Target, UPF0237 protein Lreu_0941 from Lactobacillaceae: MKAVVSVLGEDQVGIIAKVSALLAQKQINILDVSQTIMDGNFVMMMSVMIPENLDSYQLTNEFTELGKEIGVEINLRNAKIYDAMHNL

Starting antibody Fv, with VH and VL each numbered sequentially: VH: EVQLVQSGAEVKKPGESLKISCKGSGYDFELYFIAWVRQMPGKGLEWMGMILPLVSITRYSPSFQGQVTISADKSITTAYLQWSSLKASDTAMYYCARQSTIETDTIDYWGQGTLVTVSS VL: DIVMTQTPLSSPVTLGQPASISCRSSQSLLASNGINYLSWLQQRPGQPPRLLIYKASNRYSGVPDRFSGSGAGTDFTLKISRVEAEDVGVYYCMQNLRYPMTFGGGTKVEIK

This is the structural model for those sequences.
Amino acid sequence: MKAVVSVLGEDQVGIIAKVSALLAQKQINILDVSQTIMDGNFVMMMSVMIPENLDSYQLTNEFTELGKEIGVEINLRNAKIYDAMHNL
Amino acid sequence: EVQLVQSGAEVKKPGESLKISCKGSGYDFELYFIAWVRQMPGKGLEWMGMILPLVSITRYSPSFQGQVTISADKSITTAYLQWSSLKASDTAMYYCARQSTIETDTIDYWGQGTLVTVSS
Amino acid sequence: DIVMTQTPLSSPVTLGQPASISCRSSQSLLASNGINYLSWLQQRPGQPPRLLIYKASNRYSGVPDRFSGSGAGTDFTLKISRVEAEDVGVYYCMQNLRYPMTFGGGTKVEIK
């Protein structure tokens, strides 16, 4: 299942490593990474392939809790939403 | 056991290129940052930048941006620091170091250092 | 960039006596999660640095309990309760909250 992990928040040491570690722990393949800094705000998008055996509700909760731990907003979105918006 | 083993000392002339290495073992190499830290003779520590090998994303200190290249080859668990054209002012000890993202959230293991001497 | 200022630059100490090292940051190191991202390192003569204290007050594995860290926000302290001969070296604070990560200028601890 293709999905997008988005991260938004104040730039801080270690954000990408903590998100990447959770993805690796879940055996989620990282397909692409894009990141930028805009006025001190860290913005990152990761395209990922989620194994079929993972509960997307639980996975979303784990990313939300990680975001709270490190002080950024982390969202997991189905790639189909982004594909539909892009093709308009 | 976590180990970072650096390449040996280098004696170079100004204008020469150089690539030094740092081999990590005893941990999942691609999941931790490798940082490079400079220590000029008789001086303190300077963070140069770092790389996350899993995704090859780098961050550089503004003082070193454009001066060096940090890279990694995760298939051989090795990070690199590279100069295209050395200056005498690059004479220093260079450390690689691992940053934990789990327990300490800081640099927790250091390589033995690579002494680079640049003189005409 | 966050500037880290250490005092004193040199701390000659009689064996068995305490030593205290101060570190001040130009910006708060207290993150929104309540953690202070301040570390203390020791560099013995001729050796690479090693981690002593992380997150302001946590002693790293294998570090003797005579080393302790305290402080929050912009003011931090490393204490050595009873200095031993093996404690000779340079001590650095480091912030790892914001890029670029930055070090204090170092404090040399020596036996007088």
């Amino acid at each position: 299942m293709k999905a997008v992990v988005s991260v938004l928040g104040e730039d801080q040491v270690g954000i990408i490593a903590k998100v990447s570690a959770l993805l690796a722990q879940k055996q989620i393949n990282i397909l692409d990474v894009s990141q930028t800094i805009m006025d001190g705000n860290f913005v990152m998008m990761m395209s990922v392939m989620i194994p079929e055996n993972l509960d997307s509700y639980q996975l979303t909760n784990e990313f939300t809790e990680l975001g709270k731990e490190i002080g950024v907003e982390i969202n997991l979105r189905n790639a189909k939403i982004y594909d539909a918006m892009h093709n308009l | 056991e976590v180990q970072l083993v650096q390449s040996g000392a280098e004696v170079k002339k100004p204008g020469e290129s150089l690539k030094i290495s740092c081999k990590g073992s005893g941990y999942d190499f691609e999941l931790y940052f490798i940082a490079w830290v400079r220590q000029m003779p008789g001086k303190g520590l300077e963070w140069m930048g770092m790389i996350l090998p899993l995704v090859s994303i780098t961050r550089y200190s503004p003082s070193f941006q454009g001066q060096v290249t940090i890279s990694a080859d995760k298939s051989i668990t090795t990070a690199y620091l590279q100069w295209s054209s050395l200056k005498a002012s690059d004479t220093a000890m260079y450390y690689c170091a691992r940053q934990s993202t789990i327990e300490t959230d800081t640099i927790d293991y250091w390589g033995q250092g690579t002494l680079v001497t640049v003189s005409s | 960039d966050i500037v880290m200022t250490q005092t004193p630059l040199s701390s000659p100490v009689t064996l068995g006596q305490p030593a205290s090292i101060s570190c001040r940051s130009s910006q708060s190191l207290l993150a929104s999660n309540g953690i202070n991202y301040l570390s203390w390192l020791q560099q013995r003569p001729g050796q690479p640095p090693r981690l002593l204290i992380y997150k302001a007050s946590n002693r790293y594995s294998g570090v003797p309990d005579r080393f302790s860290g305290s402080g929050a926000g912009t003011d931090f302290t490393l204490k050595i309760s009873r200095v031993e001969a093996e404690d000779v070296g340079v001590y650095y604070c480091m912030q790892n909250l914001r890029y670029p990560m930055t070090f204090g200028g170092g404090t040399k601890v020596e036996i007088k």

All structures and binding outcomes here are computed predictions, not measurements.

## Variant 1: VL Tyr99

Note on VL tyrosine 99 to asparagine: predicted binding drops sharply. In the starting design, this CDR-L3 tyrosine lies against target Gln12 and Val13 and hydrogen bonds to the backbone of Gly14, all in one loop. With asparagine, no reliable binding orientation emerges. The short amide probably cannot replace the ring's reach and packing surface. The starting sequence remains the working design.

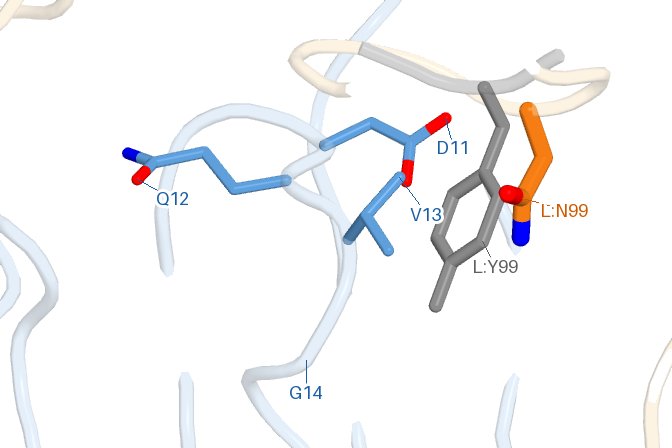
VL tyrosine 99 (gray) to asparagine (orange), with target Asp11, Gln12, Val13 and Gly14 in blue. These views use one predicted model apiece and draw its polar contacts as dashes; some don't hold up in repeat predictions, and the text doesn't count them.

## Variant 2: VL Met101

VL methionine 101 to leucine is assessed. Verdict: a predicted gain. Both side chains rest against target Val13 from CDR-L3, so the contact partner is unchanged. Leucine is branched and less flexible, and may present a better-shaped hydrophobic surface to the valine. The mutation enters the working design.

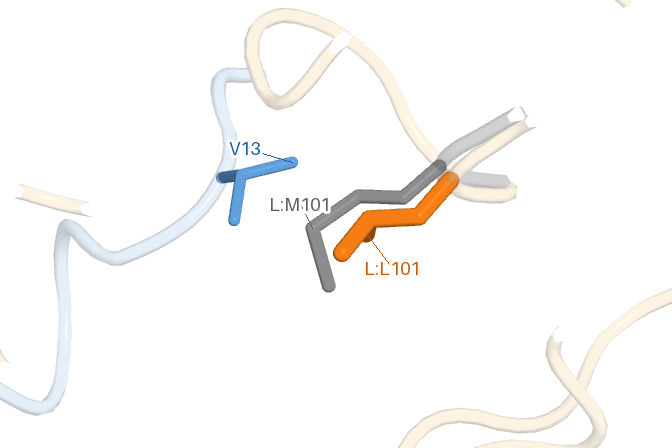
VL methionine 101 to leucine, beside target Val13.

## Variant 3: VH Val55

Relative to the working design, VH valine 55 to leucine weakens the predicted association with the target. This CDR-H2 valine sits on a hydrophobic patch formed by target Ile16, Ile30 and Val33. Leucine reaches the same residues, so the contacts alone do not explain the loss. Its extra bulk may fit the patch less comfortably. Valine stays.

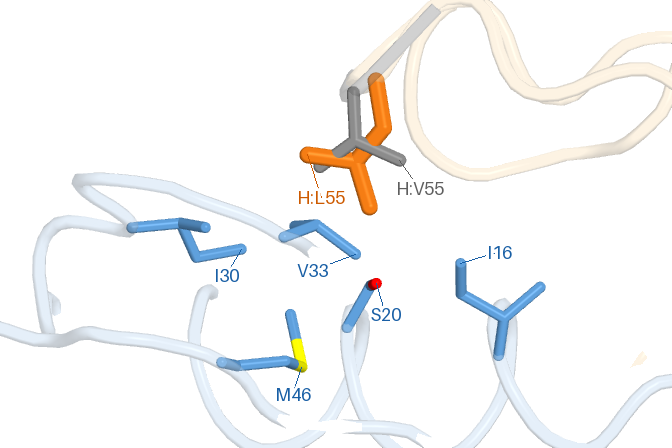
VH valine 55 to leucine, with target Ile16, Ser20, Ile30, Val33 and Met46.

## Variant 4: VL Tyr99

Modelled binding with VL tyrosine 99 to threonine worsens greatly. The antibody can no longer be placed on the target with confidence. Threonine retains a hydroxyl but holds it close to the main chain, and is probably too short to cover target Gln12 and Val13 while bonding to Gly14 as tyrosine does. The mutation is dropped.

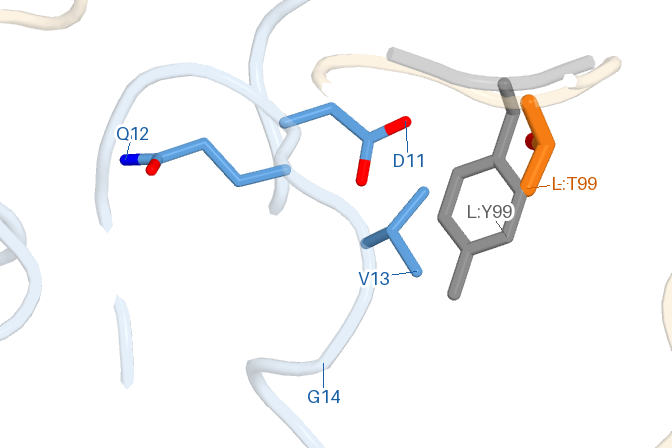
VL tyrosine 99 to threonine, with target residues Asp11 through Gly14.

## Variant 5: VL Tyr37

Owing to VL tyrosine 37 to glutamine, the complex is predicted to weaken. The CDR-L1 tyrosine only grazes target Gln12, and glutamine makes no lasting contact with the target. Elsewhere, VL Leu97 loses its packing against Gln12, and VH Thr101 trades its backbone hydrogen bond to target Lys18 for a packing contact. The ring may support neighbouring binder residues more than it engages the target itself. Tyrosine is kept.

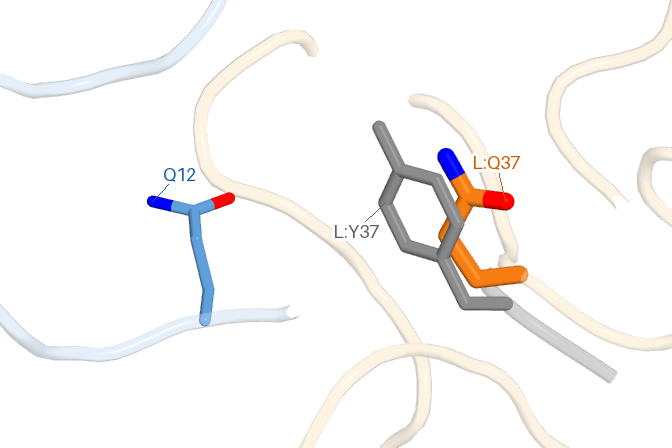
VL tyrosine 37 to glutamine, with target Gln12.

## Variant 6: VL Tyr99

The variant VL tyrosine 99 to leucine is annotated as strongly lowering predicted affinity. It yields no dependable model of the complex. Leucine could in principle pack against target Val13, but it lacks both the flat ring and the hydroxyl available to bond with the Gly14 backbone. Hydrophobicity alone appears insufficient, and the working design is unchanged.

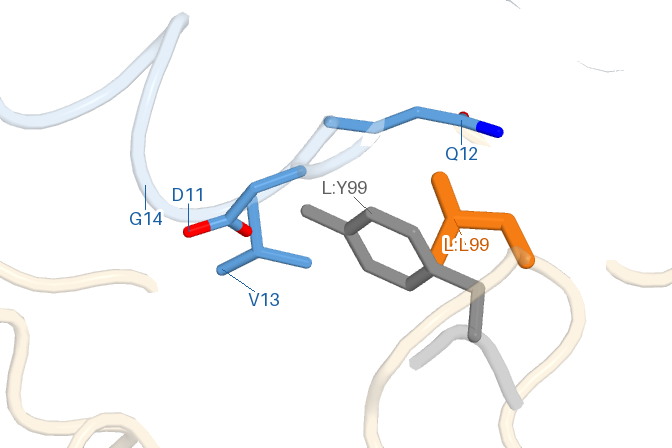
VL tyrosine 99 to leucine, with target Asp11, Gln12, Val13 and Gly14.

## Variant 7: VL Tyr37

Note on VL tyrosine 37 to asparagine: computed binding goes down. The glancing contact with target Gln12 disappears, and VL Leu97 again stops packing against that residue. Both amide replacements share this indirect loss, which supports the idea that the tyrosine helps hold CDR-L3 against the target loop. The mutation is not kept.

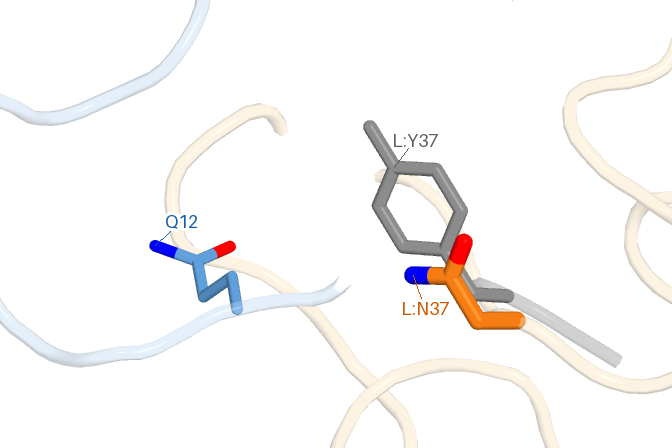
VL tyrosine 37 to asparagine, with target Gln12.

## Variant 8: VL Arg98

VL arginine 98 to leucine is assessed. Verdict: a predicted loss. The CDR-L3 arginine lies along target Glu10, forms a salt bridge with it and hydrogen bonds to the backbone of target Asp11. Leucine can make neither polar interaction and only brushes Asp11, Gln12 and Val13. VL Tyr99 also loses its packing against target Gln12, and VH Thr101 its backbone hydrogen bond to Lys18. This acidic stretch seems to suit a long, positive side chain. Arginine stays.

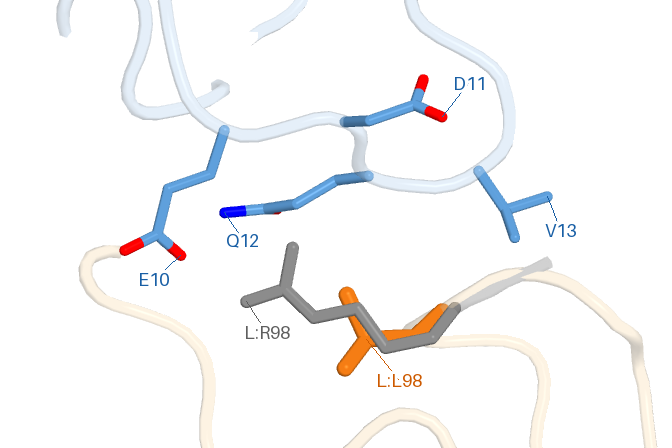
VL arginine 98 to leucine, with target Glu10, Asp11, Gln12 and Val13.

## Variant 9: VL Arg98

Relative to the working design, VL arginine 98 to glutamine greatly weakens the modelled association, leaving the binding orientation uncertain. Glutamine can donate hydrogen bonds, but it is shorter and has no charge to pair with target Glu10. The missing salt bridge plausibly contributes to both losses at this position, though the contacts do not show why glutamine fares worse than leucine. The mutation is set aside.

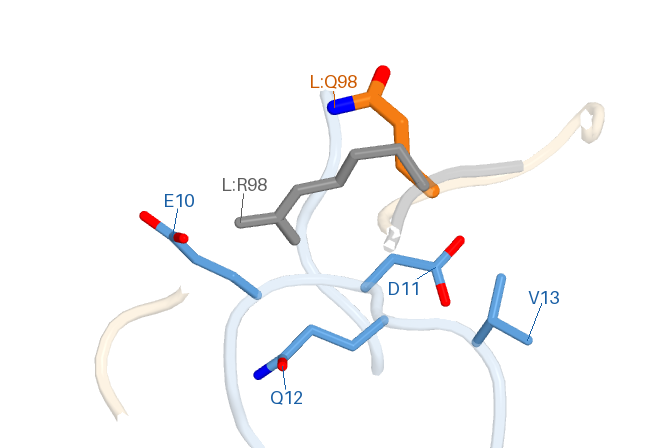
VL arginine 98 to glutamine, with target residues Glu10 through Val13.

## Variant 10: VL Tyr99

Predicted binding with VL tyrosine 99 to glutamate worsens severely, and no trustworthy arrangement of the complex is found. The mutation removes the ring that covers target Gln12 and Val13, and may bring a negative charge near Asp11. Since the neutral replacements also fare very poorly, loss of the tyrosine is a likelier common cause than repulsion. Tyrosine remains.

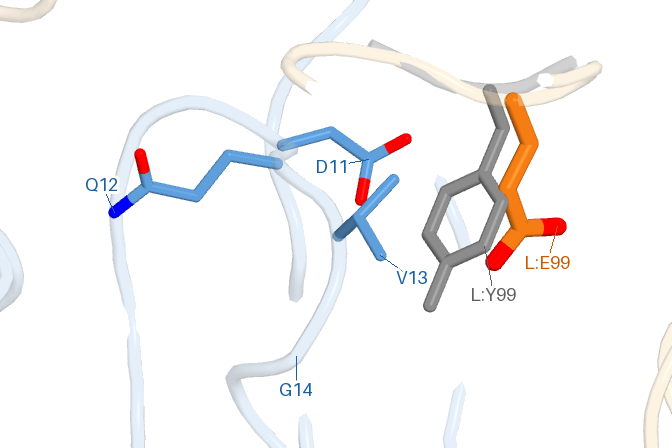
VL tyrosine 99 to glutamate, with target Asp11, Gln12, Val13 and Gly14.

## Variant 11: VH Val55

Owing to VH valine 55 to isoleucine, the modelled complex weakens. Isoleucine still meets target Ile16, Ile30 and Val33, while elsewhere VL Tyr99 loses its packing against Gln12. Isoleucine preserves valine's branching near the backbone but, like leucine, adds a carbon. Together the two variants suggest that this spot has little room to spare. Valine is retained.

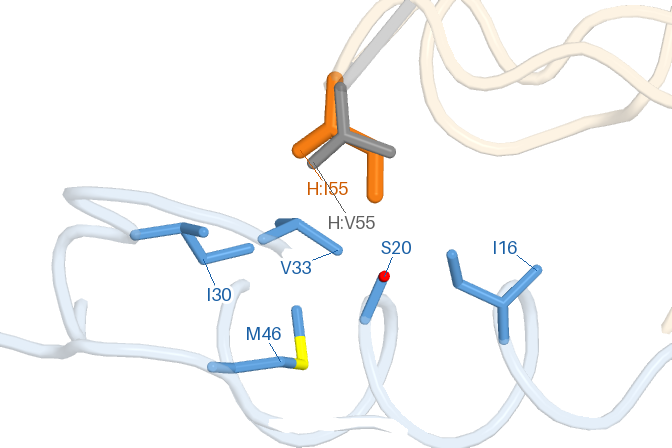
VH valine 55 to isoleucine, with target Ile16, Ser20, Ile30, Val33 and Met46.

## Variant 12: VH Ser100

The variant VH serine 100 to glycine is annotated as enhancing predicted affinity. Neither residue makes a persistent target contact from this CDR-H3 position. The changes are indirect: VH Ile57 gains packing against target Gln35, and VH Thr101 gives up its backbone hydrogen bond to target Lys18. Glycine permits backbone angles that serine disfavors, and may let the loop settle more comfortably. The mutation joins VL Leu101 in the working design.

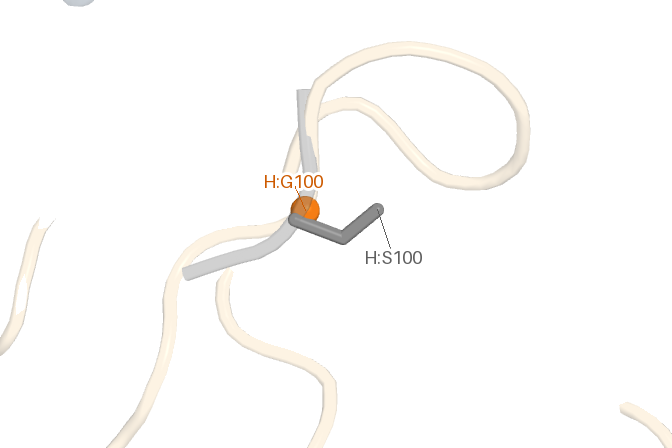
VH serine 100 to glycine, with no target residue near enough to draw.

## Variant 13: VH Gln99

Note on VH glutamine 99 to threonine: predicted binding falls steeply. This CDR-H3 glutamine only skims target Val13 and Gly14, yet with threonine the antibody has no reliable placement. Such light contacts do not explain so large a loss. One possibility is that glutamine helps shape the loop in a way that a short, branched residue cannot. Glutamine stays.

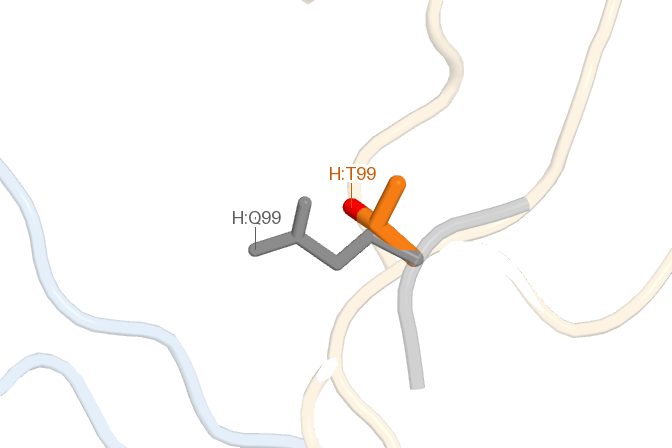
VH glutamine 99 to threonine, with the old binder overlaid on the new pose and no target residue near enough to draw.

## Variant 14: VH Phe33

VH phenylalanine 33 to glutamate is assessed. Verdict: a predicted gain. The CDR-H1 phenylalanine presses against target Gly14, Ile16 and Ala17, whereas glutamate makes only faint contact with Val13, Gly14 and Ala17. VH Ile57 also loses its recent contact with target Gln35.

With less packing, the contacts do not account for the improvement. The ring may have crowded the place where the target loop meets a helix, or a carboxylate may suit the backbone amides near the helix's start. Neither idea is established. The mutation is carried into the working design.

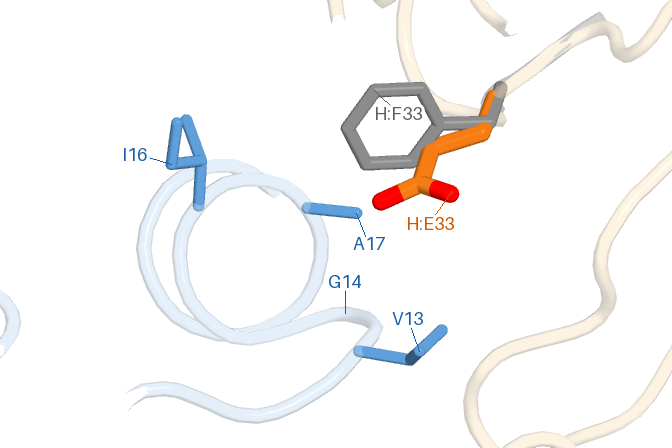
VH phenylalanine 33 to glutamate, with target Val13, Gly14, Ile16 and Ala17.

## Variant 15: VH Gln99

Relative to the working design, VH glutamine 99 to valine weakens the computed association. Glutamine now only grazes target Val13, and valine holds no stable contact. Valine and threonine are both short and branched, so this loss also fits a structural role for the longer polar side chain. The sizes of the two losses are not directly comparable, because VH Glu33 is present only here. The mutation is dropped.

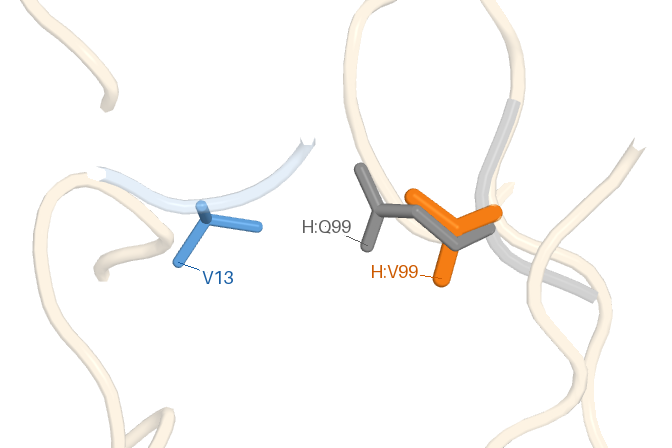
VH glutamine 99 to valine, with target Val13.

## Variant 16: VH Arg59

Expected binding with VH arginine 59 to serine worsens. The CDR-H2 arginine forms a salt bridge with target Asp11, while the small, neutral serine makes no sustained contact. VL Arg98 also loses its packing against target Glu10. The two arginines appear to hold this acidic stretch together, one from each chain. Arginine is kept.

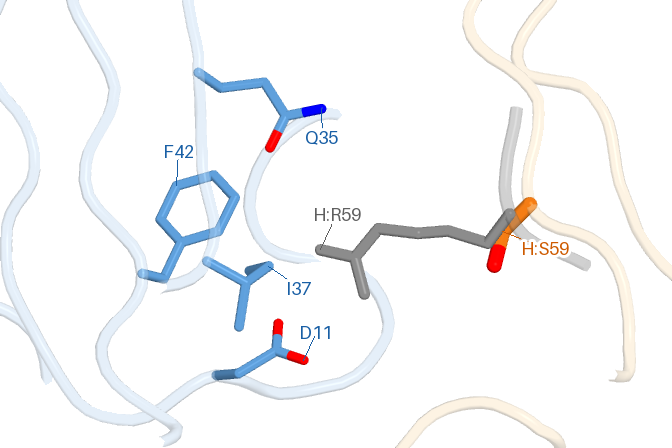
VH arginine 59 to serine, with target Asp11, Gln35, Ile37 and Phe42.

## The resulting design

The best design overall is variant 14, which combines VL methionine 101 to leucine, VH serine 100 to glycine and VH phenylalanine 33 to glutamate. It is predicted to bind far better than the start, and its interface is modelled with confidence.

Final sequence: VH: EVQLVQSGAEVKKPGESLKISCKGSGYDFELYEIAWVRQMPGKGLEWMGMILPLVSITRYSPSFQGQVTISADKSITTAYLQWSSLKASDTAMYYCARQGTIETDTIDYWGQGTLVTVSS VL: DIVMTQTPLSSPVTLGQPASISCRSSQSLLASNGINYLSWLQQRPGQPPRLLIYKASNRYSGVPDRFSGSGAGTDFTLKISRVEAEDVGVYYCMQNLRYPLTFGGGTKVEIK

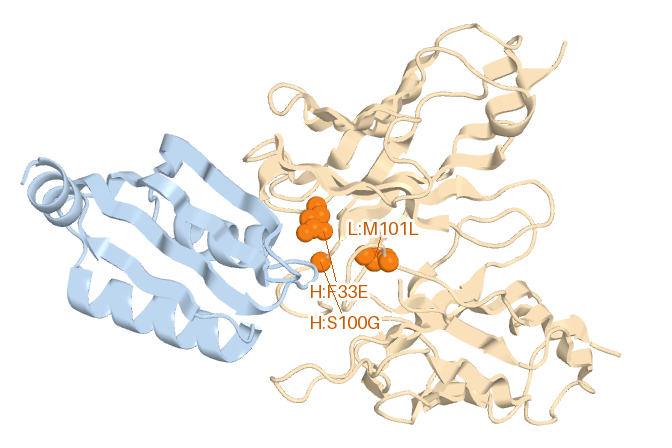
The whole final complex, with the target pale blue, the binder pale orange and the side chains that differ from the start as orange spheres.

## What the predictions favor

The predictions favor a close fit to the target stretch from Glu10 to Gly14. Its acidic end suits long, positive side chains, with VL Arg98 paired to Glu10 and VH Arg59 to Asp11. Further along, VL Tyr99 covers target Val13 and bonds to the Gly14 backbone, and leucine is preferred to methionine at VL 101, also against Val13. VL Leu97 rests on target Gln12 and makes a backbone-to-backbone hydrogen bond with Val13, apparently with support from the ring of VL Tyr37.

The target's hydrophobic patch of Ile16, Ala17, Ile30 and Val33 is met by aliphatic VH Leu52, Leu54, Val55 and Ile57. Of these, only position 55 is varied, and compact valine does best. Other contacts in the final model, also untested by mutation, join VH Leu31 to target Ala24, VH Thr101 and Asp105 to target Lys18, and VL Asn33 to the backbone of target Glu69.

Positions with little direct contact matter too: the predictions prefer glutamate at VH 33, glutamine at VH 99 and glycine at VH 100. They disfavor removing either arginine's charge, replacing VL Tyr99 or Tyr37 with smaller nonaromatic residues, enlarging VH Val55, and putting a short, branched side chain at VH 99.